# Mutating a minibinder against an archaeal EF-Tu-type domain

The target is an archaeal elongation factor Tu-type domain-containing protein: MVYPGRLLYLKDHTFRAKGPAIVGMRVVAGRVHIGQRIMKLDGTPVGQIKSLRTRDSEDVKQGVEGDELAVAVRGPTVGRHIEELDEFYVDVPESHAKRLKNIELDSKEQEILDELIKLHRKENHFWGR

The starting design is an 84-residue minibinder: MTFEEMMSDDFDFDNLTLEDVKKLSKEEKIKLIKKALKEKQSNGNTANIFYYALYGFDFEKDFSKKELTKIKNMFEFFGGYILQ

This is the structural model for those sequences.
Amino acid sequence: MVYPGRLLYLKDHTFRAKGPAIVGMRVVAGRVHIGQRIMKLDGTPVGQIKSLRTRDSEDVKQGVEGDELAVAVRGPTVGRHIEELDEFYVDVPESHAKRLKNIELDSKEQEILDELIKLHRKENHFWGR
Amino acid sequence: MTFEEMMSDDFDFDNLTLEDVKKLSKEEKIKLIKKALKEKQSNGNTANIFYYALYGFDFEKDFSKKELTKIKNMFEFFGGYILQ
Repeated sequence: MVYPGRLLYLKDHTFRAKGPAIVGMRVVAGRVHIGQRIMKLDGTPVGQIKSLRTRDSEDVKQGVEGDELAVAVRGPTVGRHIEELDEFYVDVPESHAKRLKNIELDSKEQEILDELIKLHRKENHFWGR
Repeated sequence: MTFEEMMSDDFDFDNLTLEDVKKLSKEEKIKLIKKALKEKQSNGNTANIFYYALYGFDFEKDFSKKELTKIKNMFEFFGGYILQ
């Protein structure tokens, strides 16, 4: 199950510009997991998370609210597609969004899910129904 | 490879090795690290190489405060990692 998540690209945390981009992010709400796709807050696709690394130089599979992680993302280039202080949503797949409607989410997770549905419905009115 | 090759505008930091950097003077190491920070190539293997290249040196005065912040962040996430 892919849960909602929101990420902040931290200032002075650019470690690789592309191939993949590797940047420091804080999980500001929800969760993030390797293999998930992320998008900008306006719905623009960004890329796929390939790895997560803690400030103690440990690889982890998941991050939770409050974590600060080096995030490797396949797809974007820093300075072209993403910049410091950008925020991102975990792009929850449509099938998971349908199932999450029947699960009790915290208020921050629910807010993210509501925004994801709104954004996807700009292109598909029935998305997530 | 040579220091001049490392400092070229089209140098790919993915080609950097610890053996090449160990040969550099302290001043050359500092210049190379500044280039990598400016070009946003201060991650993974590059960060690990720079960590070992600077180990044991007093280098705080050779970098700006902003550069030192970037180096600190780089070393926290990637420094000290030993690849087998």

The target site combines two loops, K11–A17 and T54–S57, with strand residues including I22, R53 and E68–A70. It mixes greasy surface, such as F15, with charged side chains, such as D12, R16 and R55. The binder meets it mainly through a loop around positions 40–43 and a helix that includes 69–79.

All structures and binding effects here are model predictions, with no experiment behind them. Mutations are always in the binder, and each mutant is compared with the reference, the best design so far.

## 1. K40E+S42T+N73F

With K40E+S42T+N73F, the modelled interface deteriorates sharply, and the binder has no reliable placement. In the reference, K40 and S42 hydrogen-bond backbone to backbone with target A17 and F15, while N73 bonds to the backbone of target D12. Phenylalanine lacks asparagine's polar side chain, but the charge reversal at 40 or the branching at 42 could also matter. The starting design stays.

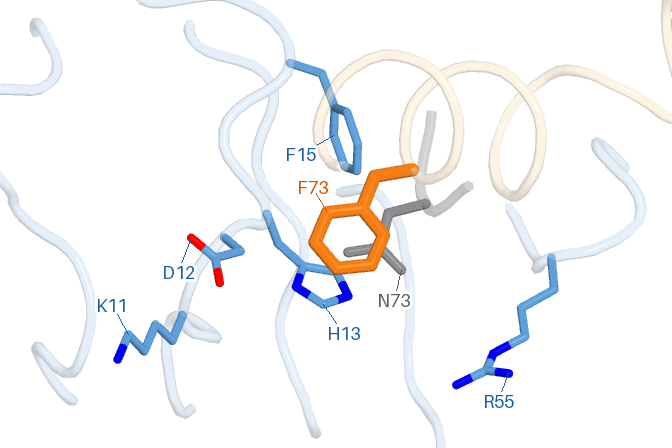
N73F near target D12, H13 and F15, with the old side chain gray, the new one orange and target residues blue. The close-ups each come from a single predicted structure, whose polar contacts are dashed; the discussion ignores those that don't recur across predictions.

## 2. D14W+E76Y+F77Q

D14W+E76Y+F77Q brings a large predicted loss, leaving the binding mode uncertain. Binder D14 and E76 form salt bridges with target R16 and R55, and F77 nestles among target H13, F15, T54, R55 and E68–A70. The mutant removes both charges and puts a polar amide in place of that ring, so several causes are plausible.

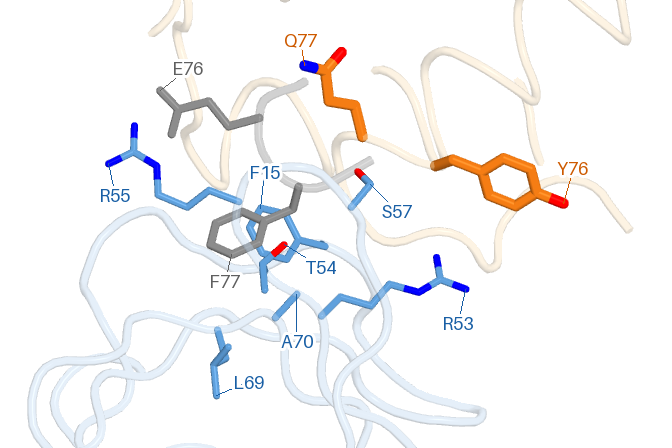
F77Q and E76Y beside target F15, R55, S57 and A70.

## 3. K40V+F78I

The modelled interface deteriorates badly with K40V+F78I, and no dependable pose emerges. Binder K40 normally lies along target T14, A17 and V78, while F78 rests against target F15 and R53. Both replacements are hydrophobic but short and branched, and may lack the reach of the originals.

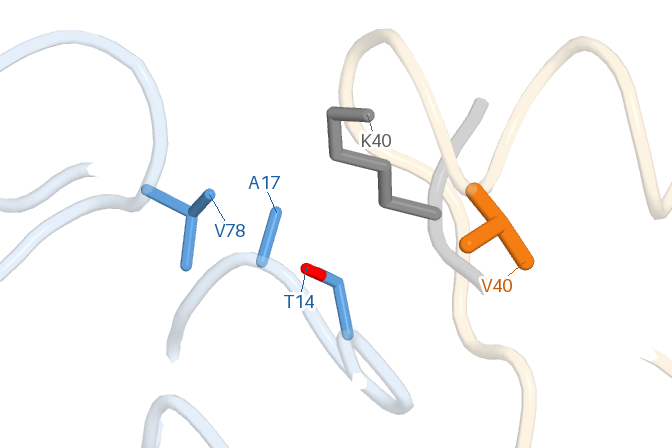
K40V next to target T14, A17 and V78.

## 4. S42I

S42I yields a predicted gain. The binder keeps its backbone hydrogen bond to target F15, and isoleucine adds side-chain packing against the same residue. A hydrocarbon probably suits this aromatic neighbour better than serine's small hydroxyl. This mutant becomes the reference.

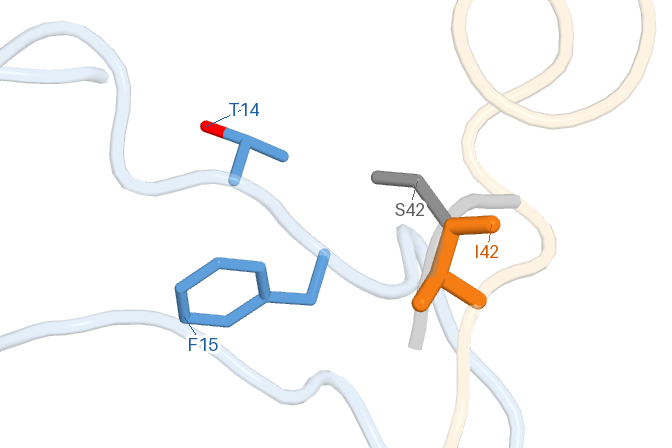
S42I beside target T14 and F15.

## 5. D14G+F75T

For D14G+F75T, the result is a predicted loss. Glycine gives up the salt bridge to target R16, while position 75 only grazes target S57 with either side chain. Binder K40 also loses its packing against target A17. New contacts from binder M1 and F3 around target S51 and I22 apparently cannot compensate, and the reference stands.

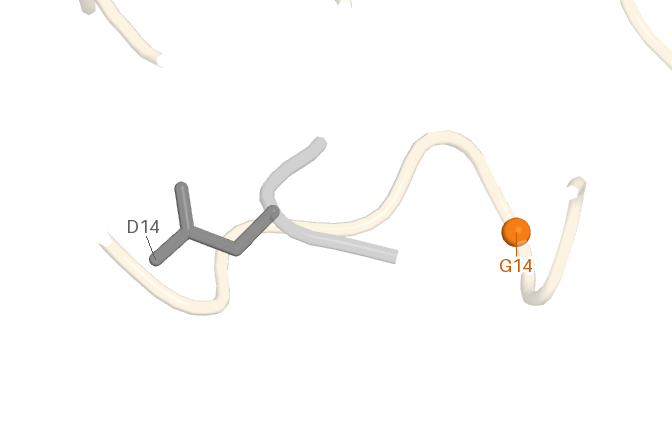
D14G, with the old binder laid onto the new pose and no target residue close enough to draw.

## 6. E76Q+F77K

E76Q+F77K makes the modelled interface deteriorate severely, with no trustworthy pose. Glutamine resembles glutamate but has no charge to pair with target R55. Lysine brings a positive charge near that same arginine and removes the binder's widely contacting ring. Either change could be costly.

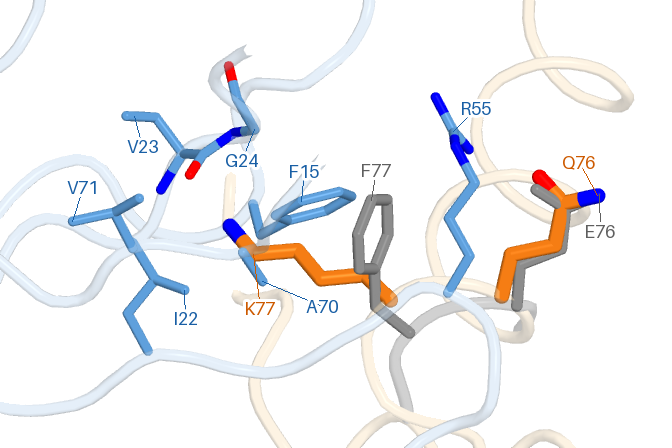
F77K and E76Q, laid onto the earlier design's pose near target F15, I22, R55 and A70.

## 7. M74I

M74I alone causes a large predicted loss. Both side chains pack against target F15, so the contacts do not explain it. Flexible methionine may fit where isoleucine cannot, or branching close to the backbone may strain the binder's helix. M74 stays.

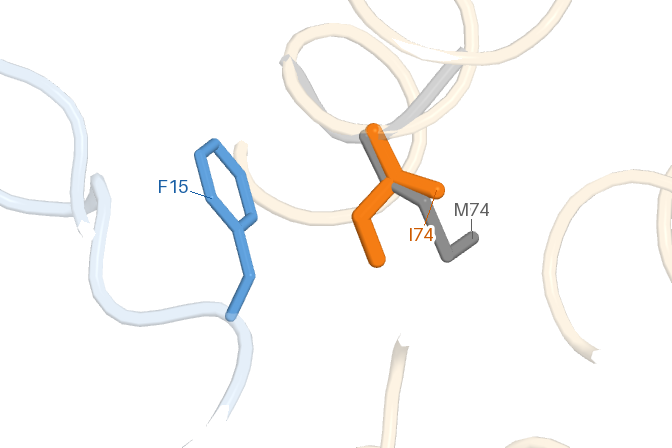
M74I against target F15.

## 8. N43D+F75H

A steep predicted loss follows N43D+F75H. Before and after, binder position 43 only brushes target R16 and I22, and position 75 only brushes S57. Binder F77 gains a backbone hydrogen bond to target R53, while K40 loses its packing on A17. These small shifts hardly account for the drop. Perhaps F75 supports the binder's own fold.

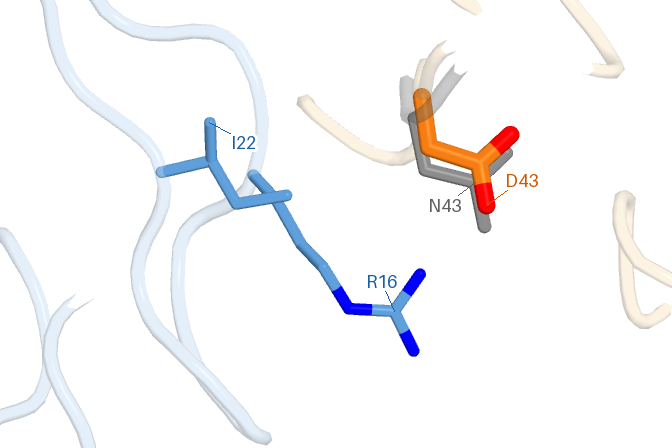
N43D near target R16 and I22.

## 9. N43D+K70R

With N43D+K70R, the modelled interface improves. This time binder D43 forms a salt bridge with target R16, and R70 packs against target D12, which lysine scarcely reached. F77 again gains the backbone bond to target R53. Both mutations complement the local charge, and both enter the reference. Since N43D is tolerated here, F75H becomes the likelier cause of the previous loss.

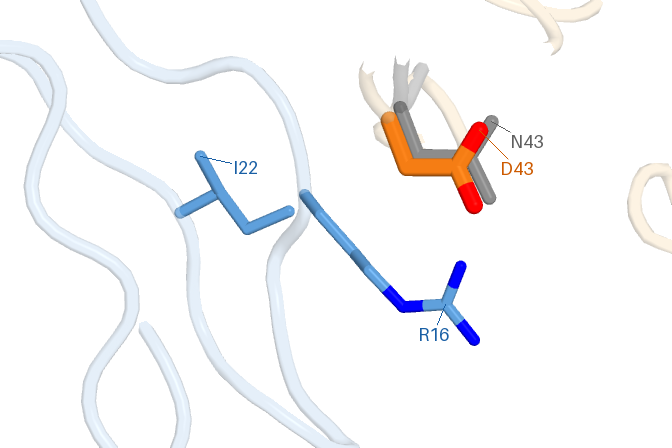
N43D alongside target R16 and I22.

## 10. R70Q

R70Q leaves the modelled interface essentially unchanged. Glutamine makes only glancing contact with target D12, so arginine's charge and packing seem dispensable. That suggests N43D contributed more to the previous gain, though it is never tested alone. The reference keeps R70.

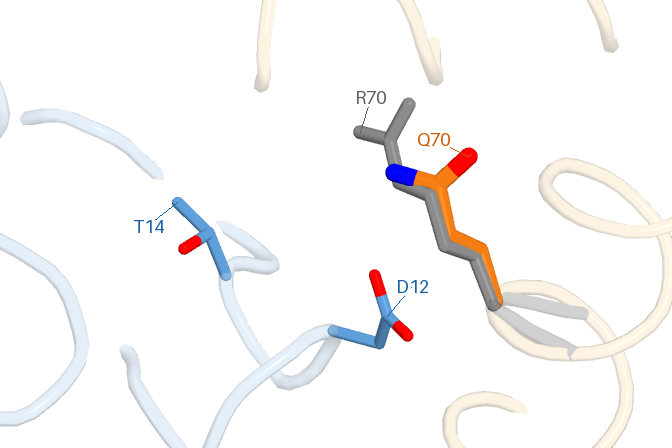
R70Q near target D12 and T14.

## 11. Y81W

Y81W produces a heavy predicted loss. Binder Y81 has no lasting target contact in the current reference, whereas tryptophan packs against target D56. An extra contact is not necessarily a good one: the larger ring may sit poorly against this polar loop. The mutation is dropped.

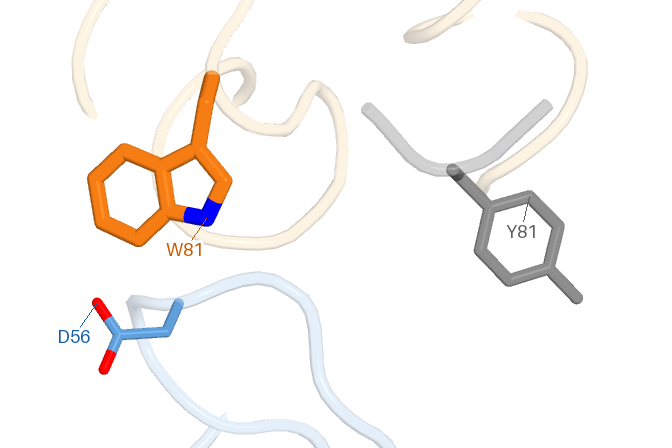
Y81W beside target D56, with the old binder laid onto the new pose.

## 12. D43F+M74H

The modelled interface deteriorates greatly under D43F+M74H. Binder F43 trades the salt bridge for packing against target F15, R16 and I22, and H74 still touches F15. Meanwhile, binder I42 and N73 both lose their packing on F15. The new rings may crowd this spot, though their effects cannot be separated.

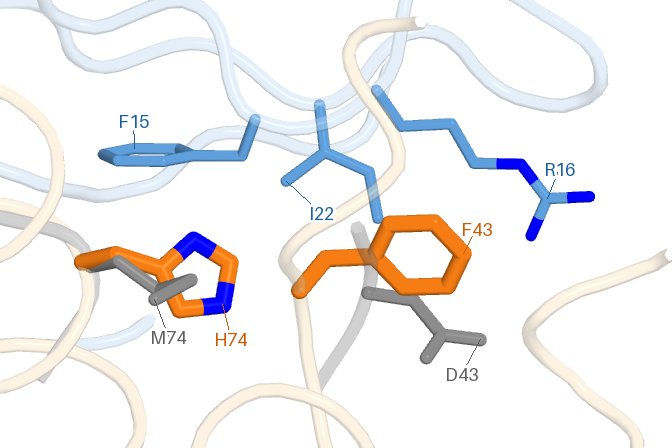
D43F and M74H around target F15, R16 and I22.

## 13. I42M+E76Y+F77Q

I42M+E76Y+F77Q gives a large predicted loss, and the model cannot settle on a placement. Methionine could in principle maintain isoleucine's packing on target F15. The other two mutations, shared with mutant 2, again remove the R55 salt bridge and the binder's F77 ring, making them the stronger suspects.

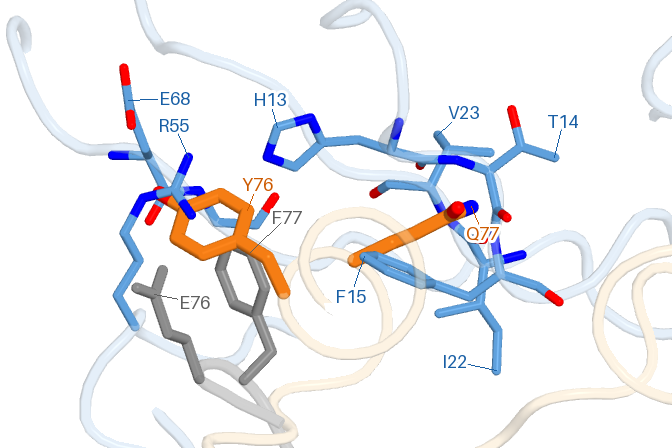
F77Q and E76Y, laid onto the earlier design's pose near target H13, F15, R55 and L69.

## 14. G44P+Y81S

G44P+Y81S delivers a predicted gain. Neither original residue holds a steady target contact. Now binder P44 lightly touches target I22 and S81 hydrogen-bonds to target R53, although I42 loses its packing on F15. Proline may stiffen the start of a binder helix, and small, polar serine may suit the charged edge of the site. Both are carried forward, with the credit undivided.

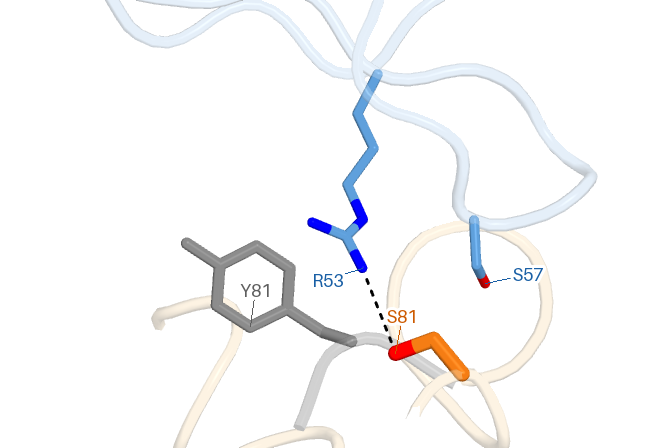
Y81S near target R53 and S57, with the old binder laid onto the new pose.

## 15. E76A+F77L

With E76A+F77L, the predicted loss is large. Alanine gives up the salt bridge to target R55. Leucine still packs against target F15, R55, L69 and A70, but no longer reaches H13, T54 or E68, and both positions lose their backbone bonds to S57. A new backbone bond between binder K40 and target R16 does not offset this. Hydrophobicity at 77 seems insufficient, at least without E76.

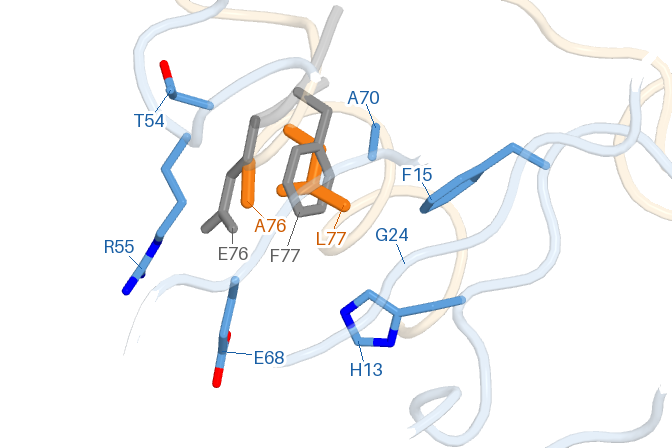
F77L and E76A among target H13, F15, T54, R55 and E68.

## 16. Q41V+Y52K+F57V

The modelled interface improves with Q41V+Y52K+F57V. Binder V41 skims target F15 and R16, where glutamine skimmed only F15, and binder positions 52 and 57 have no persistent target contact before or after. The contacts offer little explanation, so the benefit may lie within the binder. All three mutations join the reference.

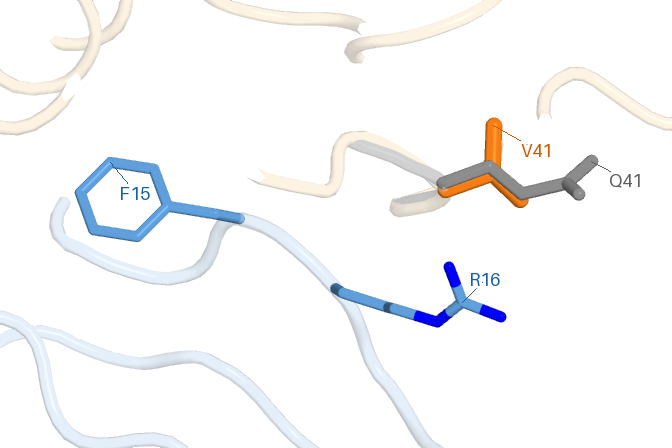
Q41V near target F15 and R16.

## What this target wants

Mutant 16 is the best design overall, with a confidently modelled interface and a large predicted gain over the start. It carries Q41V+S42I+N43D+G44P+Y52K+F57V+K70R+Y81S.

Its sequence is: MTFEEMMSDDFDFDNLTLEDVKKLSKEEKIKLIKKALKEKVIDPNTANIFYKALYGVDFEKDFSKKELTRIKNMFEFFGGSILQ

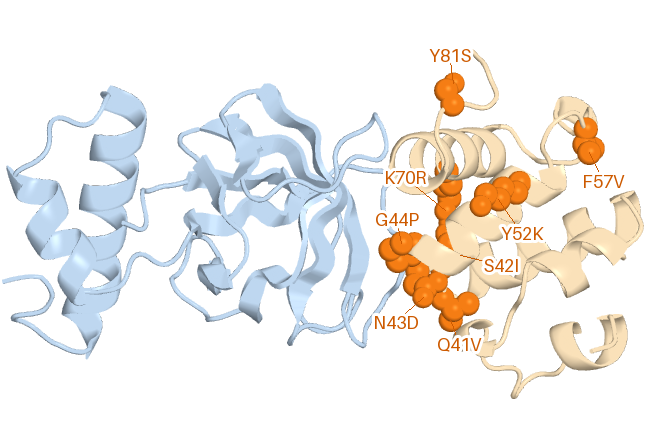
The final complex, with the target pale blue, the binder pale orange and side chains that differ from the start as orange spheres.

The predictions favor a binder helix that surrounds target F15 with N73, M74, F77 and F78. Position 74 prefers methionine to isoleucine. The broad ring of F77 and the salt bridge from E76 to target R55 appear central, though they are only ever mutated together. Backbone groups at binder positions 76–80 also hydrogen-bond to target S57.

On the other side, the models favor a long side chain at binder 40, along target T14 and A17, and a hydrophobic one at 42, with both backbones bonded to the target loop. Binder P44 packs against target I22. Acidic residues suit target R16: binder D14 pairs with it in the final model, although the D43 bridge, like the S81 hydrogen bond, is no longer evident there. Position 70 accepts either arginine or glutamine, and 81 appears to suit something small and polar.

The predictions argue against tryptophan at 81, new rings at 43 and 74 together, and disturbing the E76–F77 pair. They also counsel caution at binder F75, which has little target contact yet is replaced only in mutants with predicted losses.